The surface this nanobody covers on an EthD domain-containing protein from Actinomycetota is largely helical, with neighboring strands and loops. It mixes nonpolar side chains with a few charged ones.

Target sequence: MVRAIVLYEQEPDAARYEQHVELCRKVPGGTFRHGKIFGAPMGEPPYRHYAEWEWPDMDAFKAAARSEEFMATGKDAMEMGGKLSVMFADVA

Starting nanobody: QLQLVESGGGLVQAGGSMRLSCAASGTIDVYARGWHRQAPGKQRELVAKIDDDGTKYDDSVKGRFTISRDNTKNTVYLQMNSLKVEDTAVYYCAAGSGERYWGFYWGQGTQVTVSS

A model of the two together, with the target as the first chain:
Amino acid sequence: MVRAIVLYEQEPDAARYEQHVELCRKVPGGTFRHGKIFGAPMGEPPYRHYAEWEWPDMDAFKAAARSEEFMATGKDAMEMGGKLSVMFADVA
Amino acid sequence: QLQLVESGGGLVQAGGSMRLSCAASGTIDVYARGWHRQAPGKQRELVAKIDDDGTKYDDSVKGRFTISRDNTKNTVYLQMNSLKVEDTAVYYCAAGSGERYWGFYWGQGTQVTVSS
């Protein structure tokens, strides 16, 4: 199972983010999920919003990563301009 | 590696003009260049973007700011006219690369302060 993980340092503008979500749901072969990070056990959480795609295997991820749909999400994220981190994980 | 270096920021009075420059060095192909800004207590927001499809501006700067590029110098510019106190922010140069799966590169930022 492969995940792309996106962590936002600031909560994105709600209306603008809904436009971004529409693009994210078009990425092939996987499931997109997102939500607000509501807390941490100590202090303020370092990230305020969470997003992920989940693909069944590495081949599905690689096909999606080369897609126009995935590239469009990256271009849109640049336009939103928020500070974010992106990571890819192989999940047992 | 891609390095972005901003220049041209500073203090300017309202109604004035200022030009920001962003030189890029490195070997990574980019699909887009842009400027973002972050005012105190606010989120970083897009100001202007330029790519192969054209330019895009935030509504608050449309008609006052112009993004342009010189590909021979690998440099983008932001011409800021009719500056307002509300334009006071740290301005960040940005570049996007498709080669790095959502690869975004940011400069260190340059302060623009507009006084009344």
């Amino acid at each position: 199972m492969v995940r792309a993980i996106v962590l936002y340092e600031q909560e994105p503008d709600a209306a603008r983010y809904e436009q971004h979500v529409e693009l994210c749901r078009k990425v092939p072969g996987g499931t997109f999920r997102h939500g607000k990070i509501f807390g941490a056990p100590m202090g303020e959480p370092p990230y305020r919003h969470y997003a992920e795609w989940e693909w069944p295997d590495m081949d599905a991820f690689k096909a999606a990563a080369r897609s126009e749909e995935f590239m469009a999400t990256g271009k849109d994220a640049m336009e939103m301009g928020g500070k974010l981190s992106v990571m890819f994980a192989d999940v047992a | 590696q891609l390095q972005l270096v901003e220049s041209g920021g500073g203090l300017v009075q309202a109604g004035g003009s200022m030009r920001l420059s962003c030189a890029a060095s490195g070997t990574i192909d980019v699909y887009a260049r842009g400027w973002h800004r972050q005012a105190p207590g606010k989120q970083r927001e897009l100001v202007a973007k330029i790519d192969d499809d054209g330019t895009k501006y935030d509504d608050s700067v449309k008609g006052r700011f112009t993004i342009s590029r010189d590909n021979t110098k690998n440099t983008v510019y932001l011409q800021m006219n009719s500056l307002k106190v509300e334009d006071t922010a740290v301005y960040y140069c940005a570049a996007g690369s498709g080669e790095r799966y959502w690869g975004f590169y940011w400069g260190q930022g340059t302060q623009v302060t507009v006084s009344s």

All structures and outcomes here are computed, so each change in binding is a prediction rather than a measurement. Numbering is sequential along each chain, with no antibody scheme. Each variant is made from, and compared with, the best design so far.

## K56Q

Binder K56, in CDR2, forms a salt bridge with target E79. What happens with glutamine there?

Prediction: K56Q is expected to reduce affinity and is not kept. No reliable pose emerges, but glutamine lacks the charge that probably holds E79.

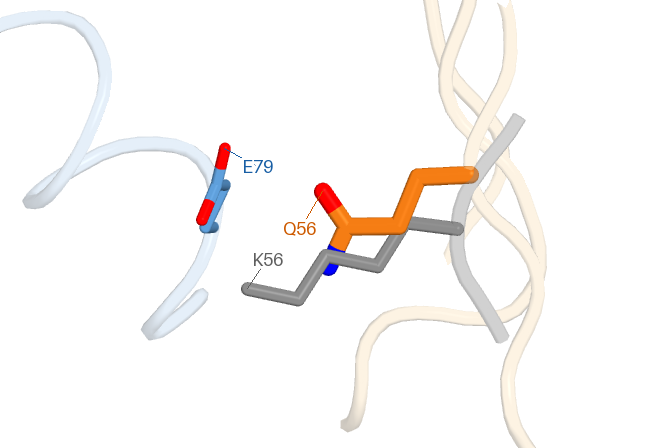
K56Q beside target E79, with the old side chain gray, the new one orange and target residues blue. Throughout, dashed lines are the polar contacts of just the one model drawn; the text follows the consensus of the predictions, so the two can differ.

## Y31F

Binder Y31, in CDR1, rests against target K75 and M78. What does removing its hydroxyl do?

Prediction: Y31F is predicted to weaken binding, so tyrosine stays. The pose is uncertain, and the original contacts do not explain the loss.

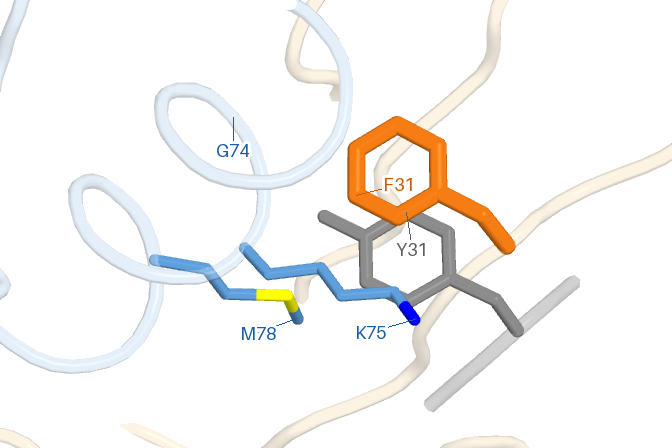
Y31F with target G74, K75 and M78.

## W102K

Binder W102, in CDR3, touches a broad patch including target F70, L84 and V86, and hydrogen-bonds to T73. How does lysine fare?

Prediction: W102K is predicted to be deleterious and is dropped. Its placement is unclear, though a charge likely suits this mostly nonpolar patch poorly.

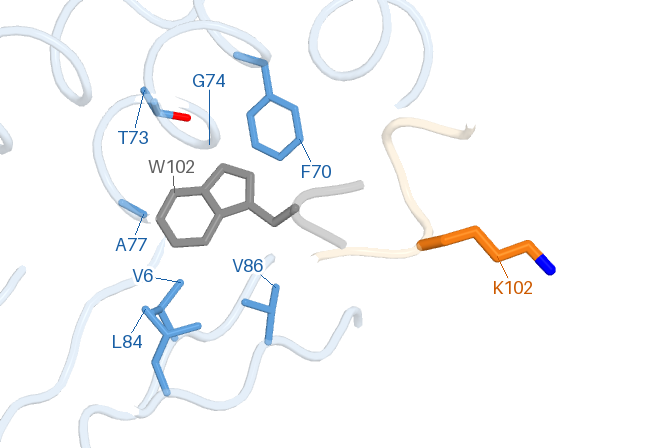
W102K laid onto the earlier design's pose, with target F70, T73, L84 and V86.

## F104W

Binder F104, in CDR3, lies against target G74, A77, M78 and L84. What if it grows to tryptophan?

Prediction: Affinity is expected to fall sharply, and F104 stays. There is no dependable pose; the larger ring may not fit against the helix.

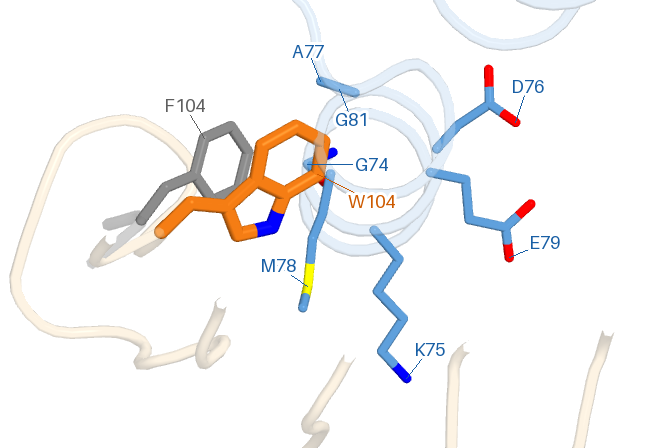
F104W laid onto the earlier design's pose, with target G74, A77 and M78.

## K49Y

Binder K49, in CDR2, also makes a salt bridge with target E79. What does tyrosine do here?

Prediction: K49Y is predicted to diminish binding and is set aside. The geometry is uncertain, but losing the charge pair is a plausible cause.

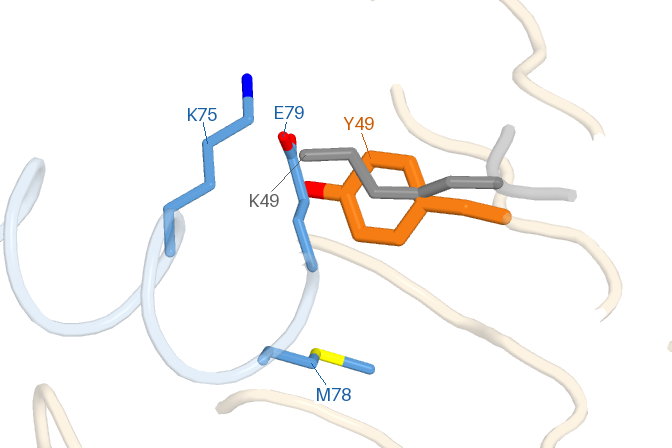
K49Y with target K75, M78 and E79.

## K56H

How does histidine compare with binder K56 as a partner for target E79?

Prediction: Binding is predicted to weaken, so lysine remains. No clear pose results. Histidine is shorter and mostly neutral, probably a poor match for a carboxylate.

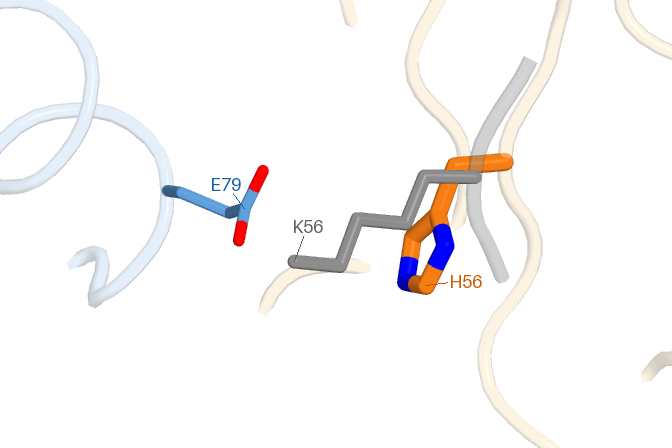
K56H beside target E79.

## K56S

What if a small, polar serine replaces binder K56, which pairs with target E79?

Prediction: K56S is expected to reduce affinity and is discarded. The complex cannot be modelled confidently, but serine has neither lysine's reach nor its charge.

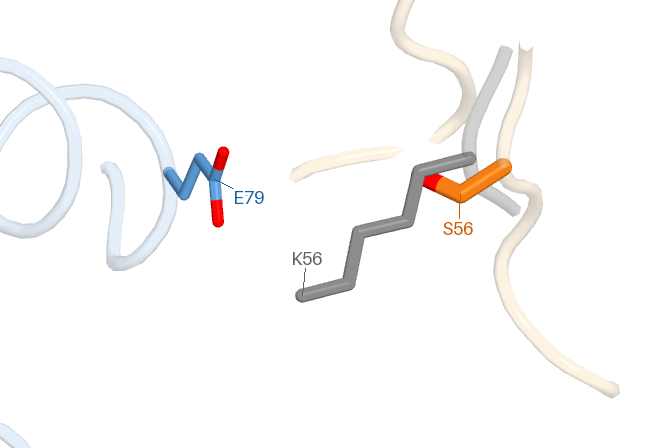
K56S beside target E79.

## K56Y

Binder K56 lies against target E79 as well as pairing with its charge. How does tyrosine fare there?

Prediction: K56Y is predicted to be deleterious, and the starting design stands. This pose is also unsettled. Together, the replacements suggest that positive charge is what matters here.

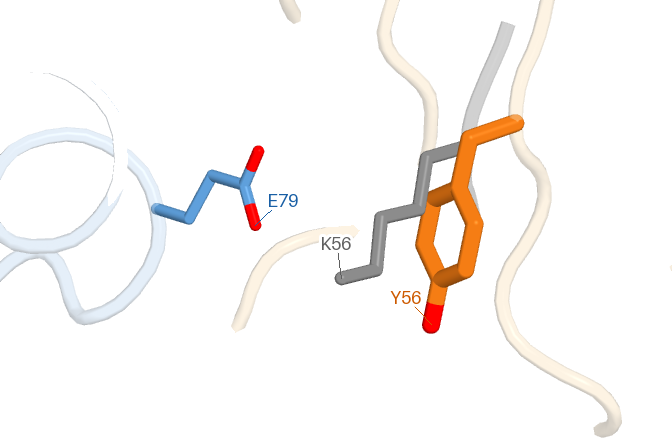
K56Y beside target E79.

## G96F

Binder G96, in CDR3, only grazes target M78. What happens with phenylalanine?

Prediction: G96F is predicted to strengthen binding and becomes the best design so far. The ring meets target M71 and G74, probably filling empty space along the helix. Binder Y31 shifts from target K75 to M71, binder K49 gains target M78, and binder W102 loses target V6 and H20.

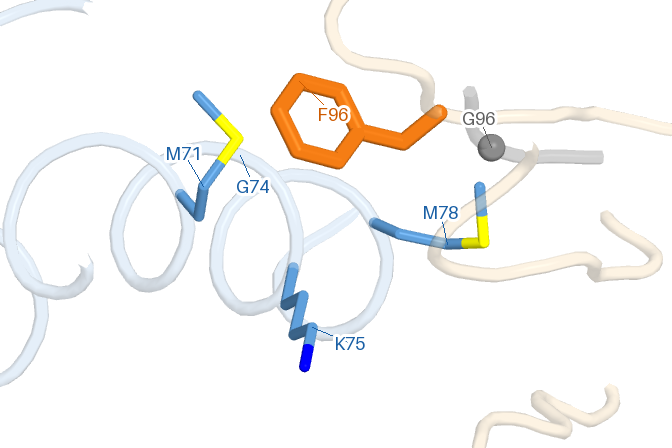
G96F with target M71, G74, K75 and M78.

## A32P

Binder A32, in CDR1, sits against target M78. What does proline do there?

Prediction: A32P is predicted to diminish binding greatly and is not kept. No trustworthy pose emerges; proline's restricted backbone may conflict with how this design sits.

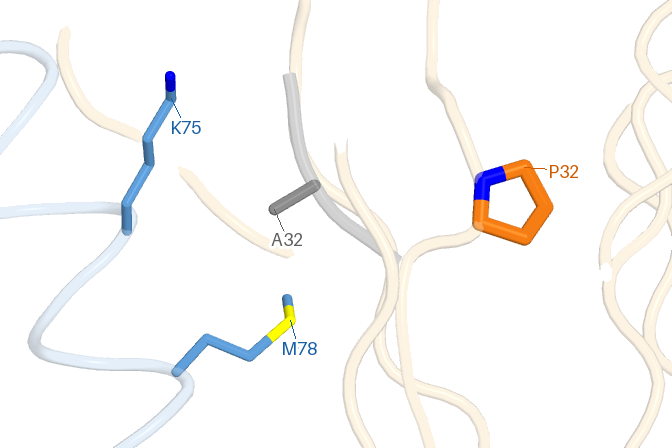
A32P laid onto the earlier design's pose, with target K75 and M78.

## F96Q

Binder F96 covers target M71 and G74. What if it becomes glutamine?

Prediction: F96Q is expected to reduce affinity, so phenylalanine stays. The new contacts are uncertain, but a flexible amide likely covers this spot less well than a nonpolar ring.

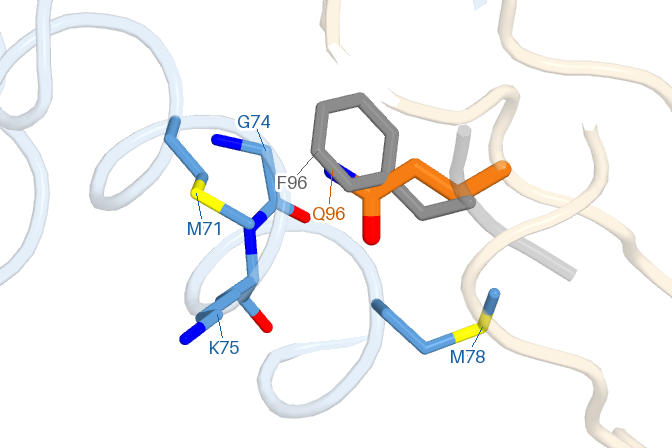
F96Q with target M71, G74, K75 and M78.

## W102I

Binder W102 now touches target F70, G74, A77, L84 and V86, and hydrogen-bonds to T73. How does isoleucine compare?

Prediction: W102I is predicted to boost binding greatly and is carried forward. The hydrogen bond goes, and I102 nestles among target F61, A65, F70 and F88, while binder Y101 gives up F61, A65 and F88. Binder R44, F96 and F104 gain contacts with target K83, F70 and L84, respectively. A compact, branched side chain may fit this hydrophobic pocket and let its neighbors settle closer.

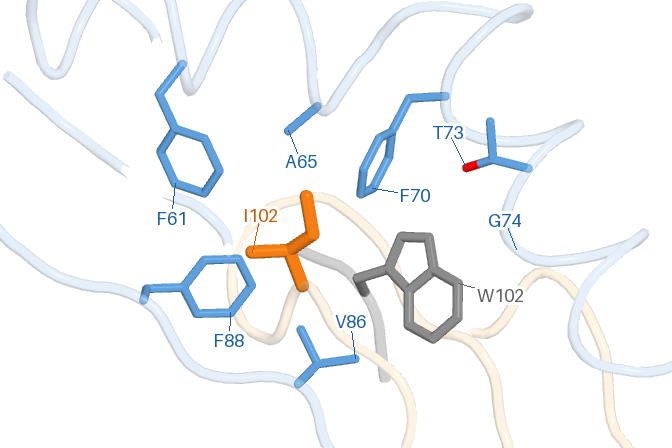
W102I with target F61, A65, F70 and F88.

## F96Y

Binder F96 now contacts target F70, M71 and G74. What does adding a hydroxyl do?

Prediction: Binding is predicted to weaken substantially, and F96 stays. Y96 keeps M71 and G74 and hydrogen-bonds to the backbone of target F70, while binder R44's backbone bonds to target Q10. Burying the hydroxyl may cost more than these bonds repay.

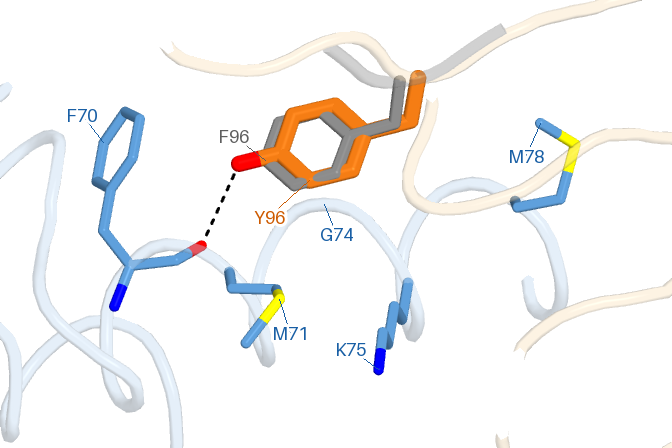
F96Y with target F70, M71 and G74.

## Y31L

Binder Y31 leans on target M71. What changes with leucine?

Prediction: Y31L is predicted to be roughly neutral and is not adopted. Leucine still touches M71, suggesting that this contact needs no ring. Binder R44 gains a backbone hydrogen bond to target Q10, and binder W106 reaches target K83, with no clear net benefit.

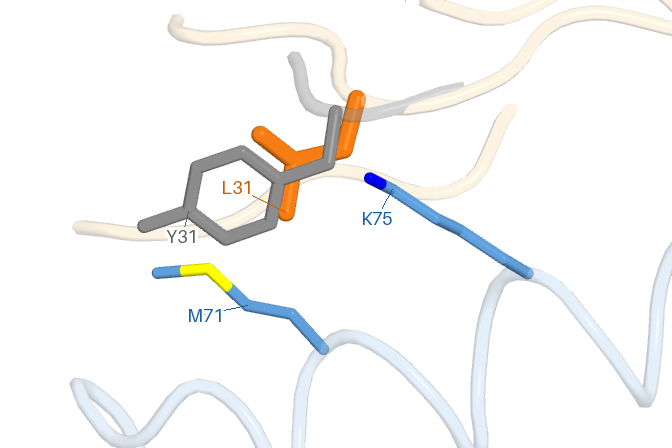
Y31L with target M71 and K75.

## A32P with I102

In the design carrying I102, binder A32 only brushes target K75 and M78. What does proline do in this setting?

Prediction: A32P is expected to enhance affinity and joins the best design so far. P32 presses against both residues, while binder Y31 loses target M71. Only W102I separates this from the earlier proline variant, so that mutation probably reseats the binder, leaving a gap that proline can fill.

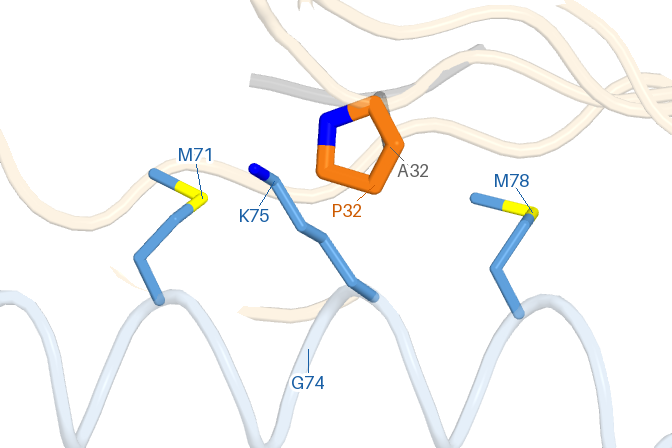
A32P with target M71, G74, K75 and M78.

## F104L

Binder F104 sits among target A77, M78 and L84. How does leucine fare?

Prediction: F104L is predicted to be strongly deleterious and is dropped. Leucine retains only L84, and binder A94 loses target M78. The smaller side chain apparently cannot span from strand to helix.

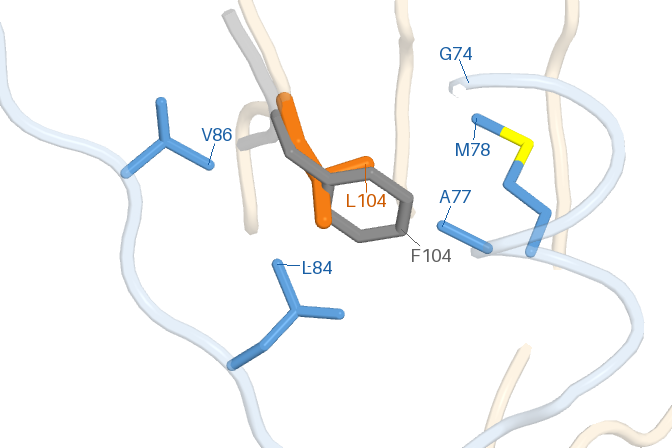
F104L with target A77, M78 and L84.

## R33W

Binder R33, in CDR1, makes only glancing contact with target M78. What happens with tryptophan?

Prediction: R33W is predicted to diminish binding, so arginine remains. Tryptophan hardly engages M78 either, and binder Q43 gains a hydrogen bond to target Q10. These contacts leave the loss unexplained.

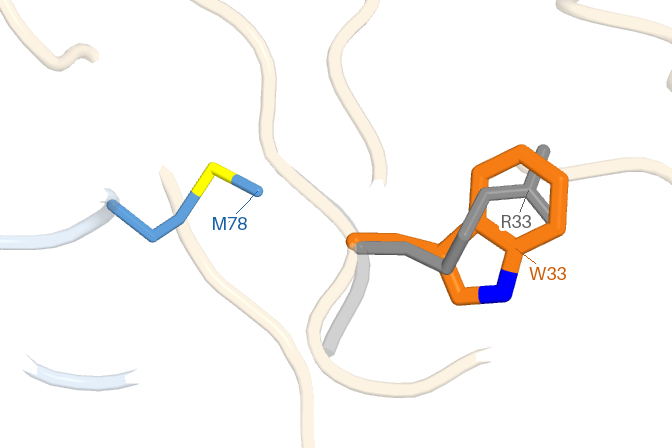
R33W beside target M78.

## What this target wants

The best design overall is A32P+G96F+W102I. It is predicted to bind far more strongly than the start, with a confidently modelled interface.

Final sequence: QLQLVESGGGLVQAGGSMRLSCAASGTIDVYPRGWHRQAPGKQRELVAKIDDDGTKYDDSVKGRFTISRDNTKNTVYLQMNSLKVEDTAVYYCAAFSGERYIGFYWGQGTQVTVSS

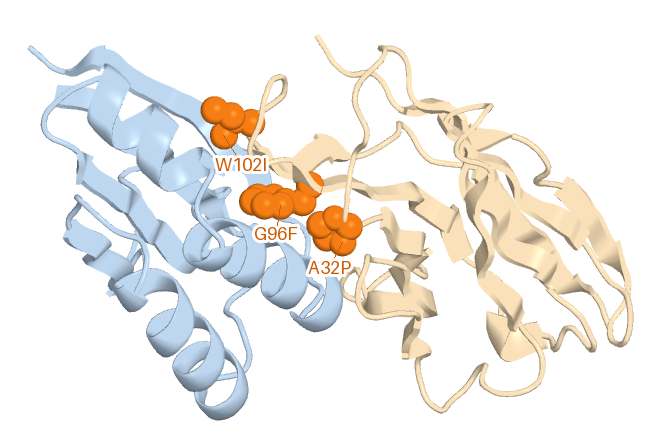
The final complex, with the target pale blue, the binder pale orange and side chains that differ from the start as orange spheres.

The predictions favor a closely fitted hydrophobic center. Binder position 102 does best with a compact isoleucine against target F61, A65, F70 and F88. Phenylalanine suits position 96, over target F70, M71 and G74, and position 104, across target A77, M78 and L84. Proline at 32 fits against target K75 and M78, but is favored only with I102 in place.

Around that center, the predictions favor complementary charges, especially binder K49 and K56 paired with target E79. In the final model, binder D52 and D53 also form salt bridges with target K75, and binder H36, R44 and W106 hydrogen-bond to the target backbone, though no variant tests these positions.

The predictions argue against removing either lysine's charge, placing lysine at 102, adding polar groups at 96, resizing F104 or putting tryptophan at 33. On this surface, nonpolar fit appears to count for more than extra hydrogen bonds.